Substitutions in a nanobody against a RelE/StbE family toxin

The target is a type II toxin-antitoxin system mRNA interferase toxin of the RelE/StbE family, from Cytophagales.

Target sequence: MVEIILTELAWDDLDEITDFIAQDSPHYAQEFSERVFERIDQLYQNPRMGRMVPRYHHEDFRELILHGYRIMYRIYSPEKILIMRIIHGAQDYL

Starting nanobody, numbered sequentially along the chain: DVQLQESGGGLVQAGGSLRLSCAASGSIDSLRVVGWWRQAPGKEREFVARILNRGYTFLADSVKGRFTISIDSAENTLALQMNRLKPEDTAVYYCFAWDRVQYWGQGTQVTVSS

Backbone model:
């Protein structure tokens, strides 16, 4: 079974987003957090299901889309996936 | 390095209840995600339940209303209470923890007979 690692930056990103959402809706912050992990769980069965991130010019750098957020990940090896960032849609322009 | 050990598996009649426990070698409260996964014969390992570091709990749709996940901080254990068990719940159940990397227990067999 593939190992999925969240970087400290990815953990910080998730905390930041959920704290922001919780200001208006604690309930939706909880739901969003669950949706993030549900999307990440799908990578166990299909590591390449996300779309390629064009900026990195490498098919192993991919992203999942969730409600205007991008879960950016790298396929580091056949047994290891790294969740690099969780960001709002337009923030990674390059 | 975290070591996880499951207990409480066994054979139970459909409609019955079973409580799984998972002991951790380190503080379970310091882990960012703890939870349970299961694997039925011939199937992929599937998510059952998790607790996030803020105490938020999530359950797979197939077990909502029947299973409950909890932490006993005093005993440093993670528990899975399984009620109204079905033959479809038959699987090896794995304790799971996630900090930077993922930790898996050895698994405990749960068999639900009709």
């Amino acid at each position: 079974m593939v190992e999925i690692i969240l970087t400290e930056l990815a953990w910080d990103d998730l905390d930041e987003i959920t704290d922001f959402i919780a200001q208006d809706s604690p309930h939706y912050a909880q739901e969003f957090s669950e949706r993030v992990f549900e999307r990440i769980d799908q990578l166990y069965q299909n590591p390449r299901m996300g779309r390629m991130v064009p900026r990195y010019h490498h098919e192993d750098f991919r992203e999942l889309i969730l409600h205007g957020y991008r879960i950016m990940y790298r396929i580091y090896s056949p047994e290891k996936i790294l969740i690099m960032r969780i960001i709002h849609g337009a923030q990674d322009y390059l | 390095d975290v070591q996880l050990q499951e207990s409480g598996g066994g054979l139970v009649q459909a409609g019955g209840s079973l409580r799984l426990s998972c002991a951790a070698s380190g503080s379970i409260d310091s882990l960012r995600v703890v939870g349970w996964w299961r694997q039925a014969p011939g199937k992929e390992r599937e998510f059952v339940a998790r607790i996030l570091n803020r105490g938020y709990t999530f359950l797979a749709d197939s077990v909502k209303g029947r299973f409950t996940i909890s932490i006993d901080s005093a005993e440093n254990t993670l528990a899975l209470q399984m009620n109204r068990l079905k033959p479809e719940d038959t699987a090896v159940y794995y304790c799971f923890a996630w900090d930077r990397v993922q930790y898996w227990g050895q698994g405990t067999q749960v068999t639900v007979s009709s």

None of these binders has been made or tested; all structures and binding effects are computed predictions.

Trial 1. Problem: Is L52->D with Y56->L and F58->S a predicted upgrade on the parent (the best design so far, here the starting one)? Solution: No, a large downgrade. In the parent's CDR2, L52 rests on target F37, Y56 on target Q30, and F58 on target Q30, S33 and E34. D52 and L56 make no lasting contact, and S58 reaches only E34. Binder R54 gains a hydrogen bond to target T18, but that probably cannot replace so much packing against the helix.

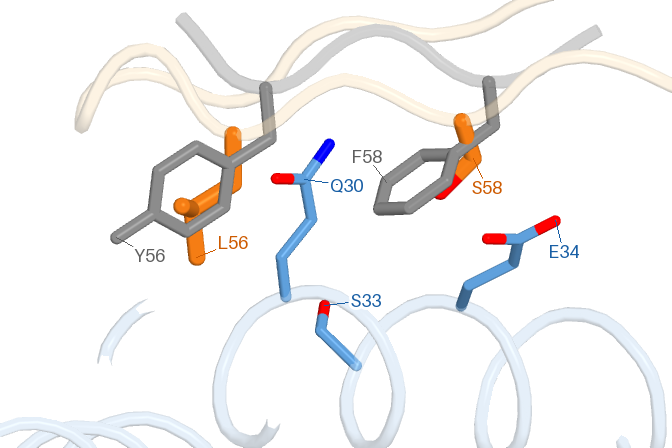
F58->S and Y56->L near target Q30, S33 and E34, with old side chains gray, new ones orange and target residues blue. Here and below, any dashes link polar atoms that lie close in one sampled model; the discussion ignores those that don't recur across predictions.

Trial 2. Problem: How does the variant with R32->F and R100->V stack up against the parent on predicted binding? Solution: Far behind it, with no reliable pose. Both arginines, R32 in CDR1 and R100 in CDR3, form salt bridges with target E8, and R32 also lies against target W11. Hydrophobic replacements cannot pair with a carboxylate, so lost charge complementarity is a plausible cause.

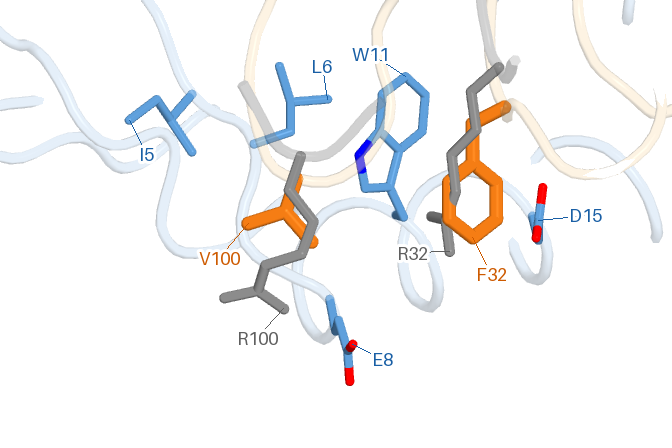
R100->V and R32->F near target E8, W11 and D15.

Trial 3. Problem: N53->S with F58->Y: keep or toss, going by predicted binding? Solution: Keep; binding improves in the model, and this becomes the parent. CDR2 position 53 has no stable target contact as either residue. Y58 still packs against target Q30 and E34, gives up S33, and adds a hydrogen bond to the Q30 backbone. A ring bearing a hydroxyl seems well suited to this polar surface, though S53 may contribute indirectly.

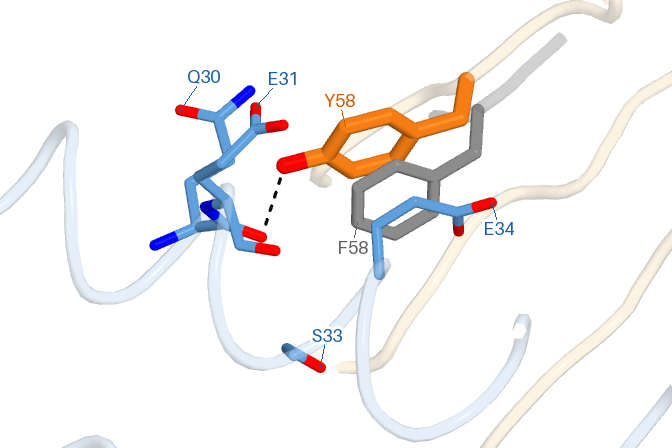
F58->Y near target Q30, E31, S33 and E34.

Trial 4. Problem: Relative to the parent, is the variant with L52->I, R54->G and D99->R predicted to bind more tightly or more loosely? Solution: Much more loosely, and its placement is uncertain. In the parent, L52 covers target S33 and F37, while R54 forms salt bridges with target D15 and D19 and a hydrogen bond with T18. D99 in CDR3 bonds to target W11 through its backbone. Glycine cannot serve the acidic patch, an obvious suspect, but the other two substitutions may also matter.

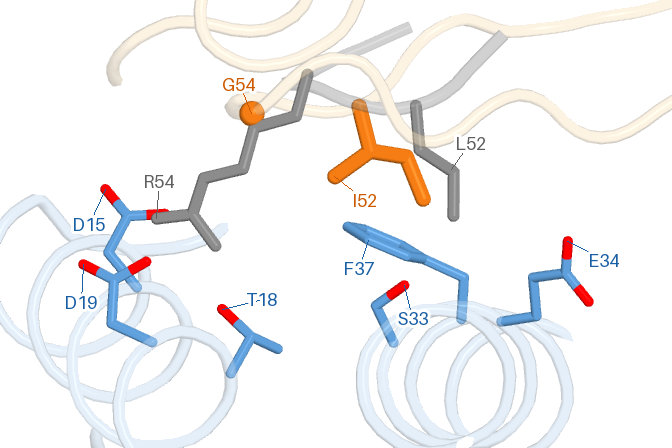
L52->I and R54->G near target D15, T18, D19, S33 and F37.

Trial 5. Problem: Is F96->Q with V101->L a predicted upgrade? Solution: No, more of a sidegrade, so the parent stays. In CDR3, F96 only grazes target Y44, whereas Q96 hydrogen-bonds to it, and L101 sits on target I5 as valine does. Meanwhile, binder W98 loses its bond to the backbone of target I4, and binder Q102 stops packing on that residue. The gain and the losses may cancel.

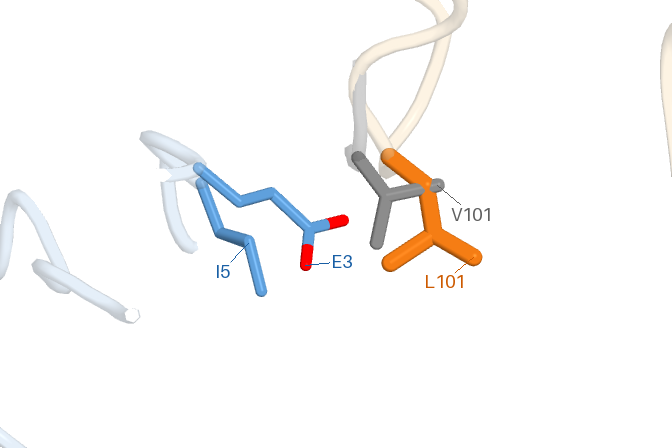
V101->L near target E3 and I5.

Trial 6. Problem: Where does the variant with W98->M, D99->W and Q102->V stand against the parent on predicted binding? Solution: Behind it. In the parent, W98 and Q102 both hydrogen-bond to the backbone of target I4, in a strand. W98 also packs against target I4, L6, W11 and F37, and Q102 bonds to target Y44. M98 reaches only target I5, V102 only E3 and I5, and W99 loses the backbone bond to target W11. Binder R50 also loses a salt bridge with target E34. Hydrophobic contact appears a poor substitute for these polar anchors.

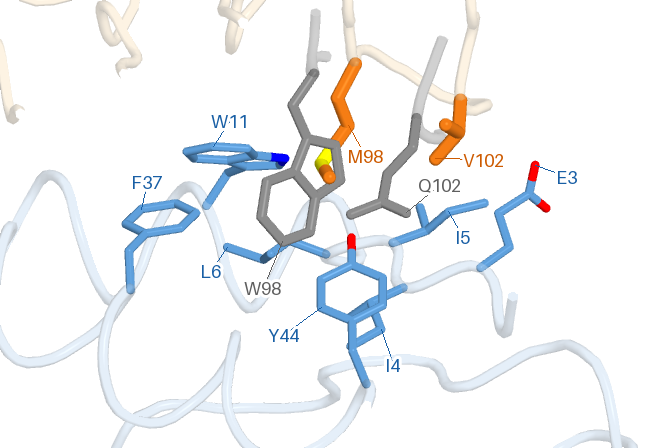
W98->M and Q102->V near target I4, I5, L6, F37 and Y44.

Trial 7. Problem: R32->Y with L52->Y: keep or toss, on predicted binding? Solution: Toss; modelled binding worsens greatly, and no convincing complex emerges. Tyrosine at 32 cannot reproduce the salt bridge with target E8. At 52, it may be too bulky for the spot leucine fills against target S33 and F37. Either could be responsible.

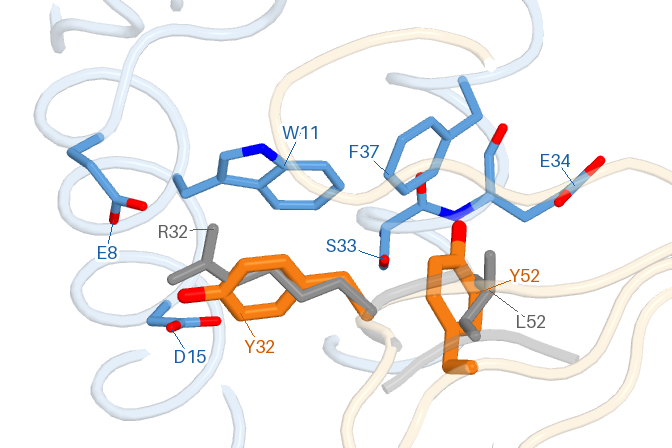
L52->Y and R32->Y laid onto the parent's pose, near target E8, W11, S33 and F37.

Trial 8. Problem: Is the variant with W98->F and R100->Y expected to be a tighter or a looser binder than the parent? Solution: Looser. F98 keeps the packing on target I4 and L6 but no longer reaches W11 or F37. Lacking tryptophan's ring NH, it also loses the bond to the I4 backbone. R100 makes only glancing contacts in this parent, while Y100 packs on target E8 and W11 and forms a backbone-to-backbone bond with L6. Those additions apparently do not cover the losses at 98.

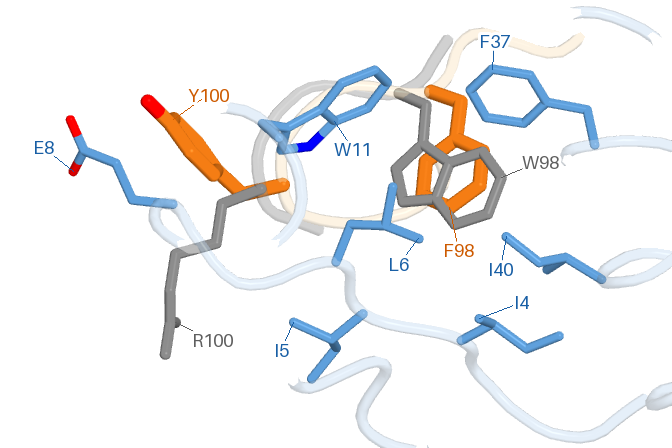
W98->F and R100->Y near target I4, L6, E8, W11 and F37.

Trial 9. Problem: Is L52->A with Y56->E a predicted upgrade? Solution: No, a severe downgrade, without a trustworthy pose. Alanine is probably too short to cover target S33 and F37 as leucine does. Glutamate replaces a ring resting on target Q30 and brings negative charge toward target E31 and E34, which may repel it.

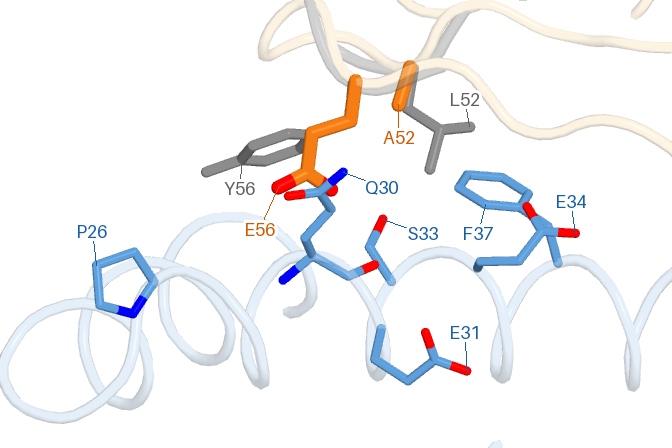
L52->A and Y56->E laid onto the parent's pose, near target Q30, E31, S33, E34 and F37.

Trial 10. Problem: How does the variant with Y58->K and W98->R stack up against the parent on predicted binding? Solution: Ahead of it, and both substitutions carry forward. R98 preserves the bond to the backbone of target I4 and the packing on L6 and W11. It gives up packing on I4 and F37 but adds a hydrogen bond to target Y44. K58 loses its hold on target Q30 and keeps E34, while binder Y56 gains contact with target E31 and E34. Arginine's long stem and multiple donors may suit this partly hydrophobic site, and added positive charge may suit the acidic target, but neither substitution is tried alone.

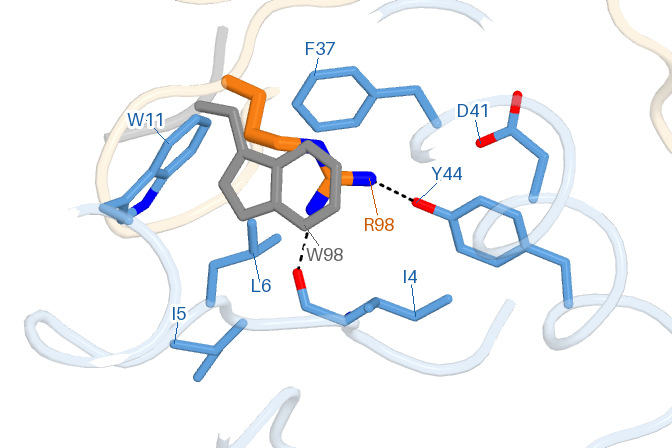
W98->R near target I4, L6, W11, F37 and Y44.

Trial 11. Problem: R54->P with Y56->H: keep or toss, going by predicted binding? Solution: Toss; binding is expected to be far worse. R54 pairs with target D19 and leans on Q30, whereas P54 holds neither and may distort CDR2. H56 still touches target Q30 but loses the backbone hydrogen bond to it, along with the packing on E31 and E34. Binder R50 also slips off target F37. A new backbone bond between binder R100 and target L6 seems too little compensation.

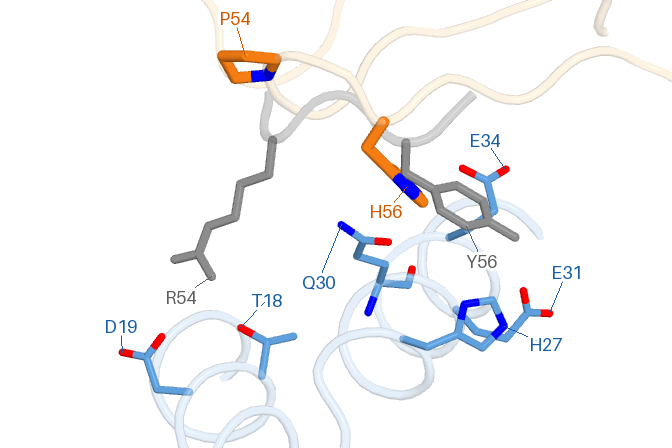
Y56->H and R54->P near target D19, Q30, E31 and E34.

Trial 12. Problem: Relative to the parent, is the variant with V33->D and L52->H predicted to be tighter or looser? Solution: Looser. D33 in CDR1 still meets target F37, but puts a carboxylate where valine offers a hydrophobic surface. H52 keeps target F37 and trades S33 and E34 for L14. Salt bridges shuffle too: binder R32 moves from target D15 to E8, and binder R54 picks up D15. The likely cost is burying polar groups against the F37 ring.

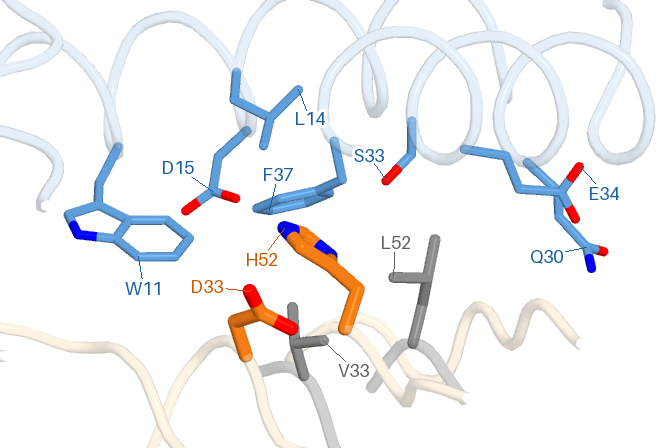
L52->H and V33->D near target L14, S33, E34 and F37.

Trial 13. Problem: Is Y56->A with K58->Y and V101->A a predicted upgrade? Solution: Yes, an upgrade, and it becomes the parent. A56 keeps the backbone hydrogen bond and packing with target Q30 but leaves E31 and E34. The restored Y58 covers both glutamates, bonding to the backbones of target Q30 and E31 and to the E31 side chain. Position 101 stays at the margin of the target strand, and binder R98 gains contact with target F37. A smaller residue at 56 may let Y58 settle in, though the three changes are not separated.

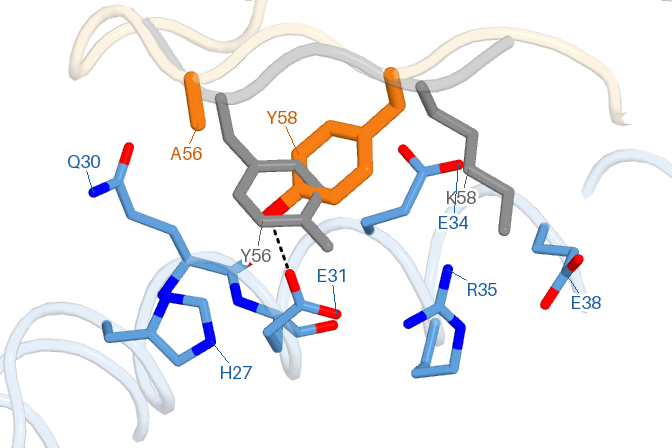
Y56->A and K58->Y near target Q30, E31 and E34.

Trial 14. Problem: How does the variant with R50->D, Y58->F and F96->P compare with the parent on predicted binding? Solution: Far behind it, with no dependable pose. R50 in CDR2 lies on target F37 and forms salt bridges with target E34 and D41, so aspartate would probably turn attraction into repulsion. F58 lacks the hydrogen-bonding hydroxyl, although the starting design docks with it. Proline at 96, a position that only brushes target Y44, may strain the base of CDR3.

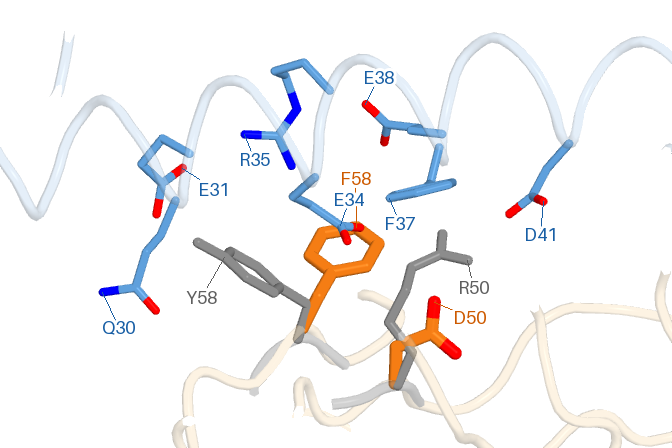
Y58->F and R50->D laid onto the parent's pose, near target Q30, E31, E34, F37 and D41.

Trial 15. Problem: V33->G with R98->F: keep or toss, on predicted binding? Solution: Toss; modelled binding is much worse, and the docking is unreliable. Glycine removes the side chain that meets target F37, and phenylalanine cannot supply R98's bonds to target I4 and Y44. F98 still allows a pose in trial 8, so G33 or the changed surroundings probably add to the damage.

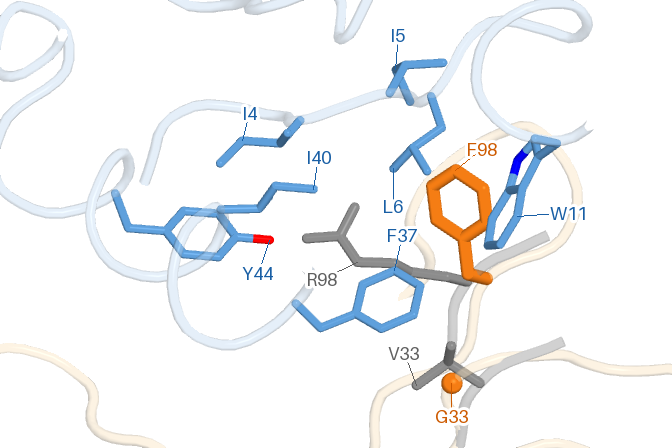
R98->F and V33->G laid onto the parent's pose, near target I4, L6, F37 and Y44.

Trial 16. Problem: Is the variant with R98->W and A101->G expected to be a tighter or a looser binder than the parent? Solution: Far looser, with no credible placement. R98 bonds to target I4 and Y44, but tryptophan works at this position in earlier parents, and A101 only skims target E3 and I5. The contacts do not explain so large a drop. Glycine may make CDR3 too flexible, or tryptophan may fit this parent less well.

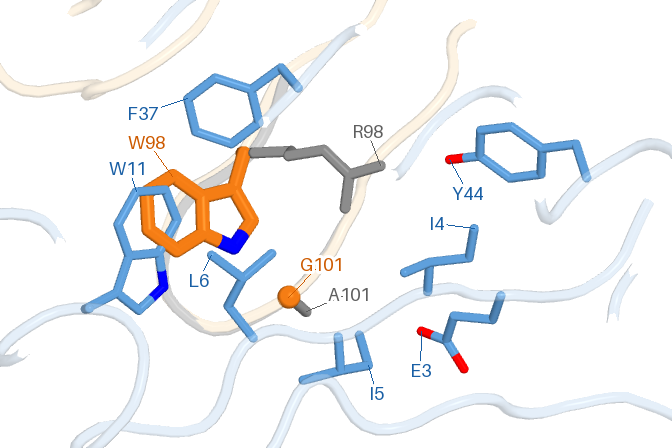
R98->W and A101->G laid onto the parent's pose, near target E3, I4, I5 and Y44.

Trial 17. Problem: Is R54->S with Y58->I a predicted upgrade? Solution: No, a large downgrade, and the nanobody adopts a different pose. Neither new residue keeps a stable target contact. The salt bridge from 54 to target D19 is gone, as are the bonds from 58 to target Q30 and E31. Losing two CDR2 anchors together plausibly explains the shift.

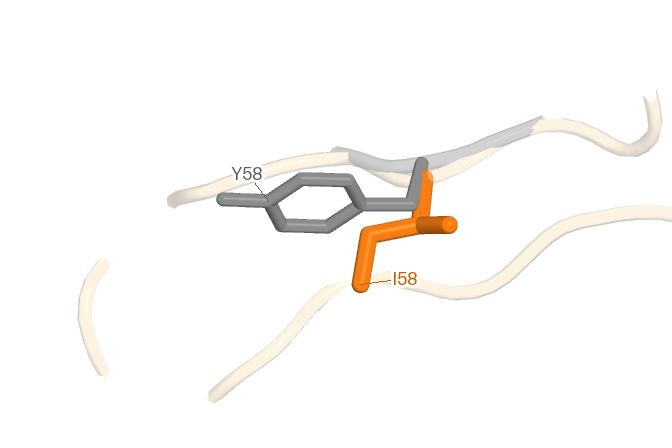
Y58->I with the parent laid onto the new pose, where no target residue is close enough to be drawn.

The best design overall comes from trial 13 and differs from the start by N53->S, Y56->A, F58->Y, W98->R and V101->A. It is predicted to bind far better, with a confidently modelled interface.

Final sequence: DVQLQESGGGLVQAGGSLRLSCAASGSIDSLRVVGWWRQAPGKEREFVARILSRGATYLADSVKGRFTISIDSAENTLALQMNRLKPEDTAVYYCFARDRAQYWGQGTQVTVSS

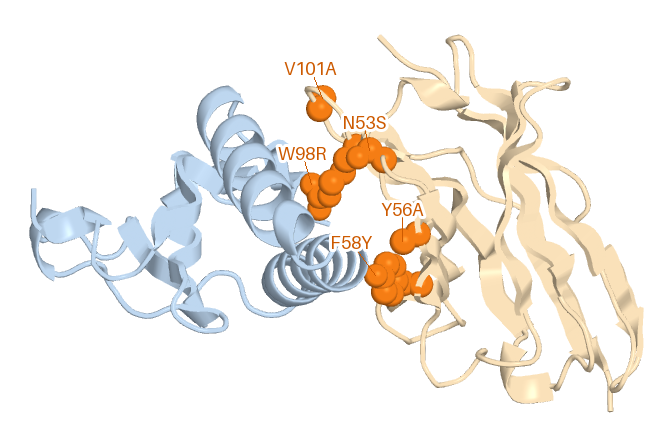
The final complex, with the target pale blue, the binder pale orange and side chains that differ from the start as orange spheres.

What does this target want from a binder? The predictions favor positive charge facing its acidic helices: binder R32 at target D15, R50 at target E34 and D41, and R54 at target D19. They favor hydrophobic cover for target F37 from binder V33 and L52, and a tyrosine at 58 bonding to target Q30 and E31, beside a small residue at 56.

In CDR3, they favor side chains that can hydrogen-bond to the target's strand. Binder R98 and Q102 both reach the backbone of target I4 as well as Y44, while the backbone of binder D99 holds target W11. Framework residues W37, E44, R45 and W104, never varied here, complete the interface around target M1, D41, Y44 and Q45.

The predictions argue against new acidic residues at binder 33, 50, 52 or 56, replacing L52 or the arginines at 32, 50 and 54, and removing the hydrogen-bond donor at 98. Every variant that introduces glycine or proline also fares far worse. Because substitutions always come in groups, each preference for a single position remains an inference.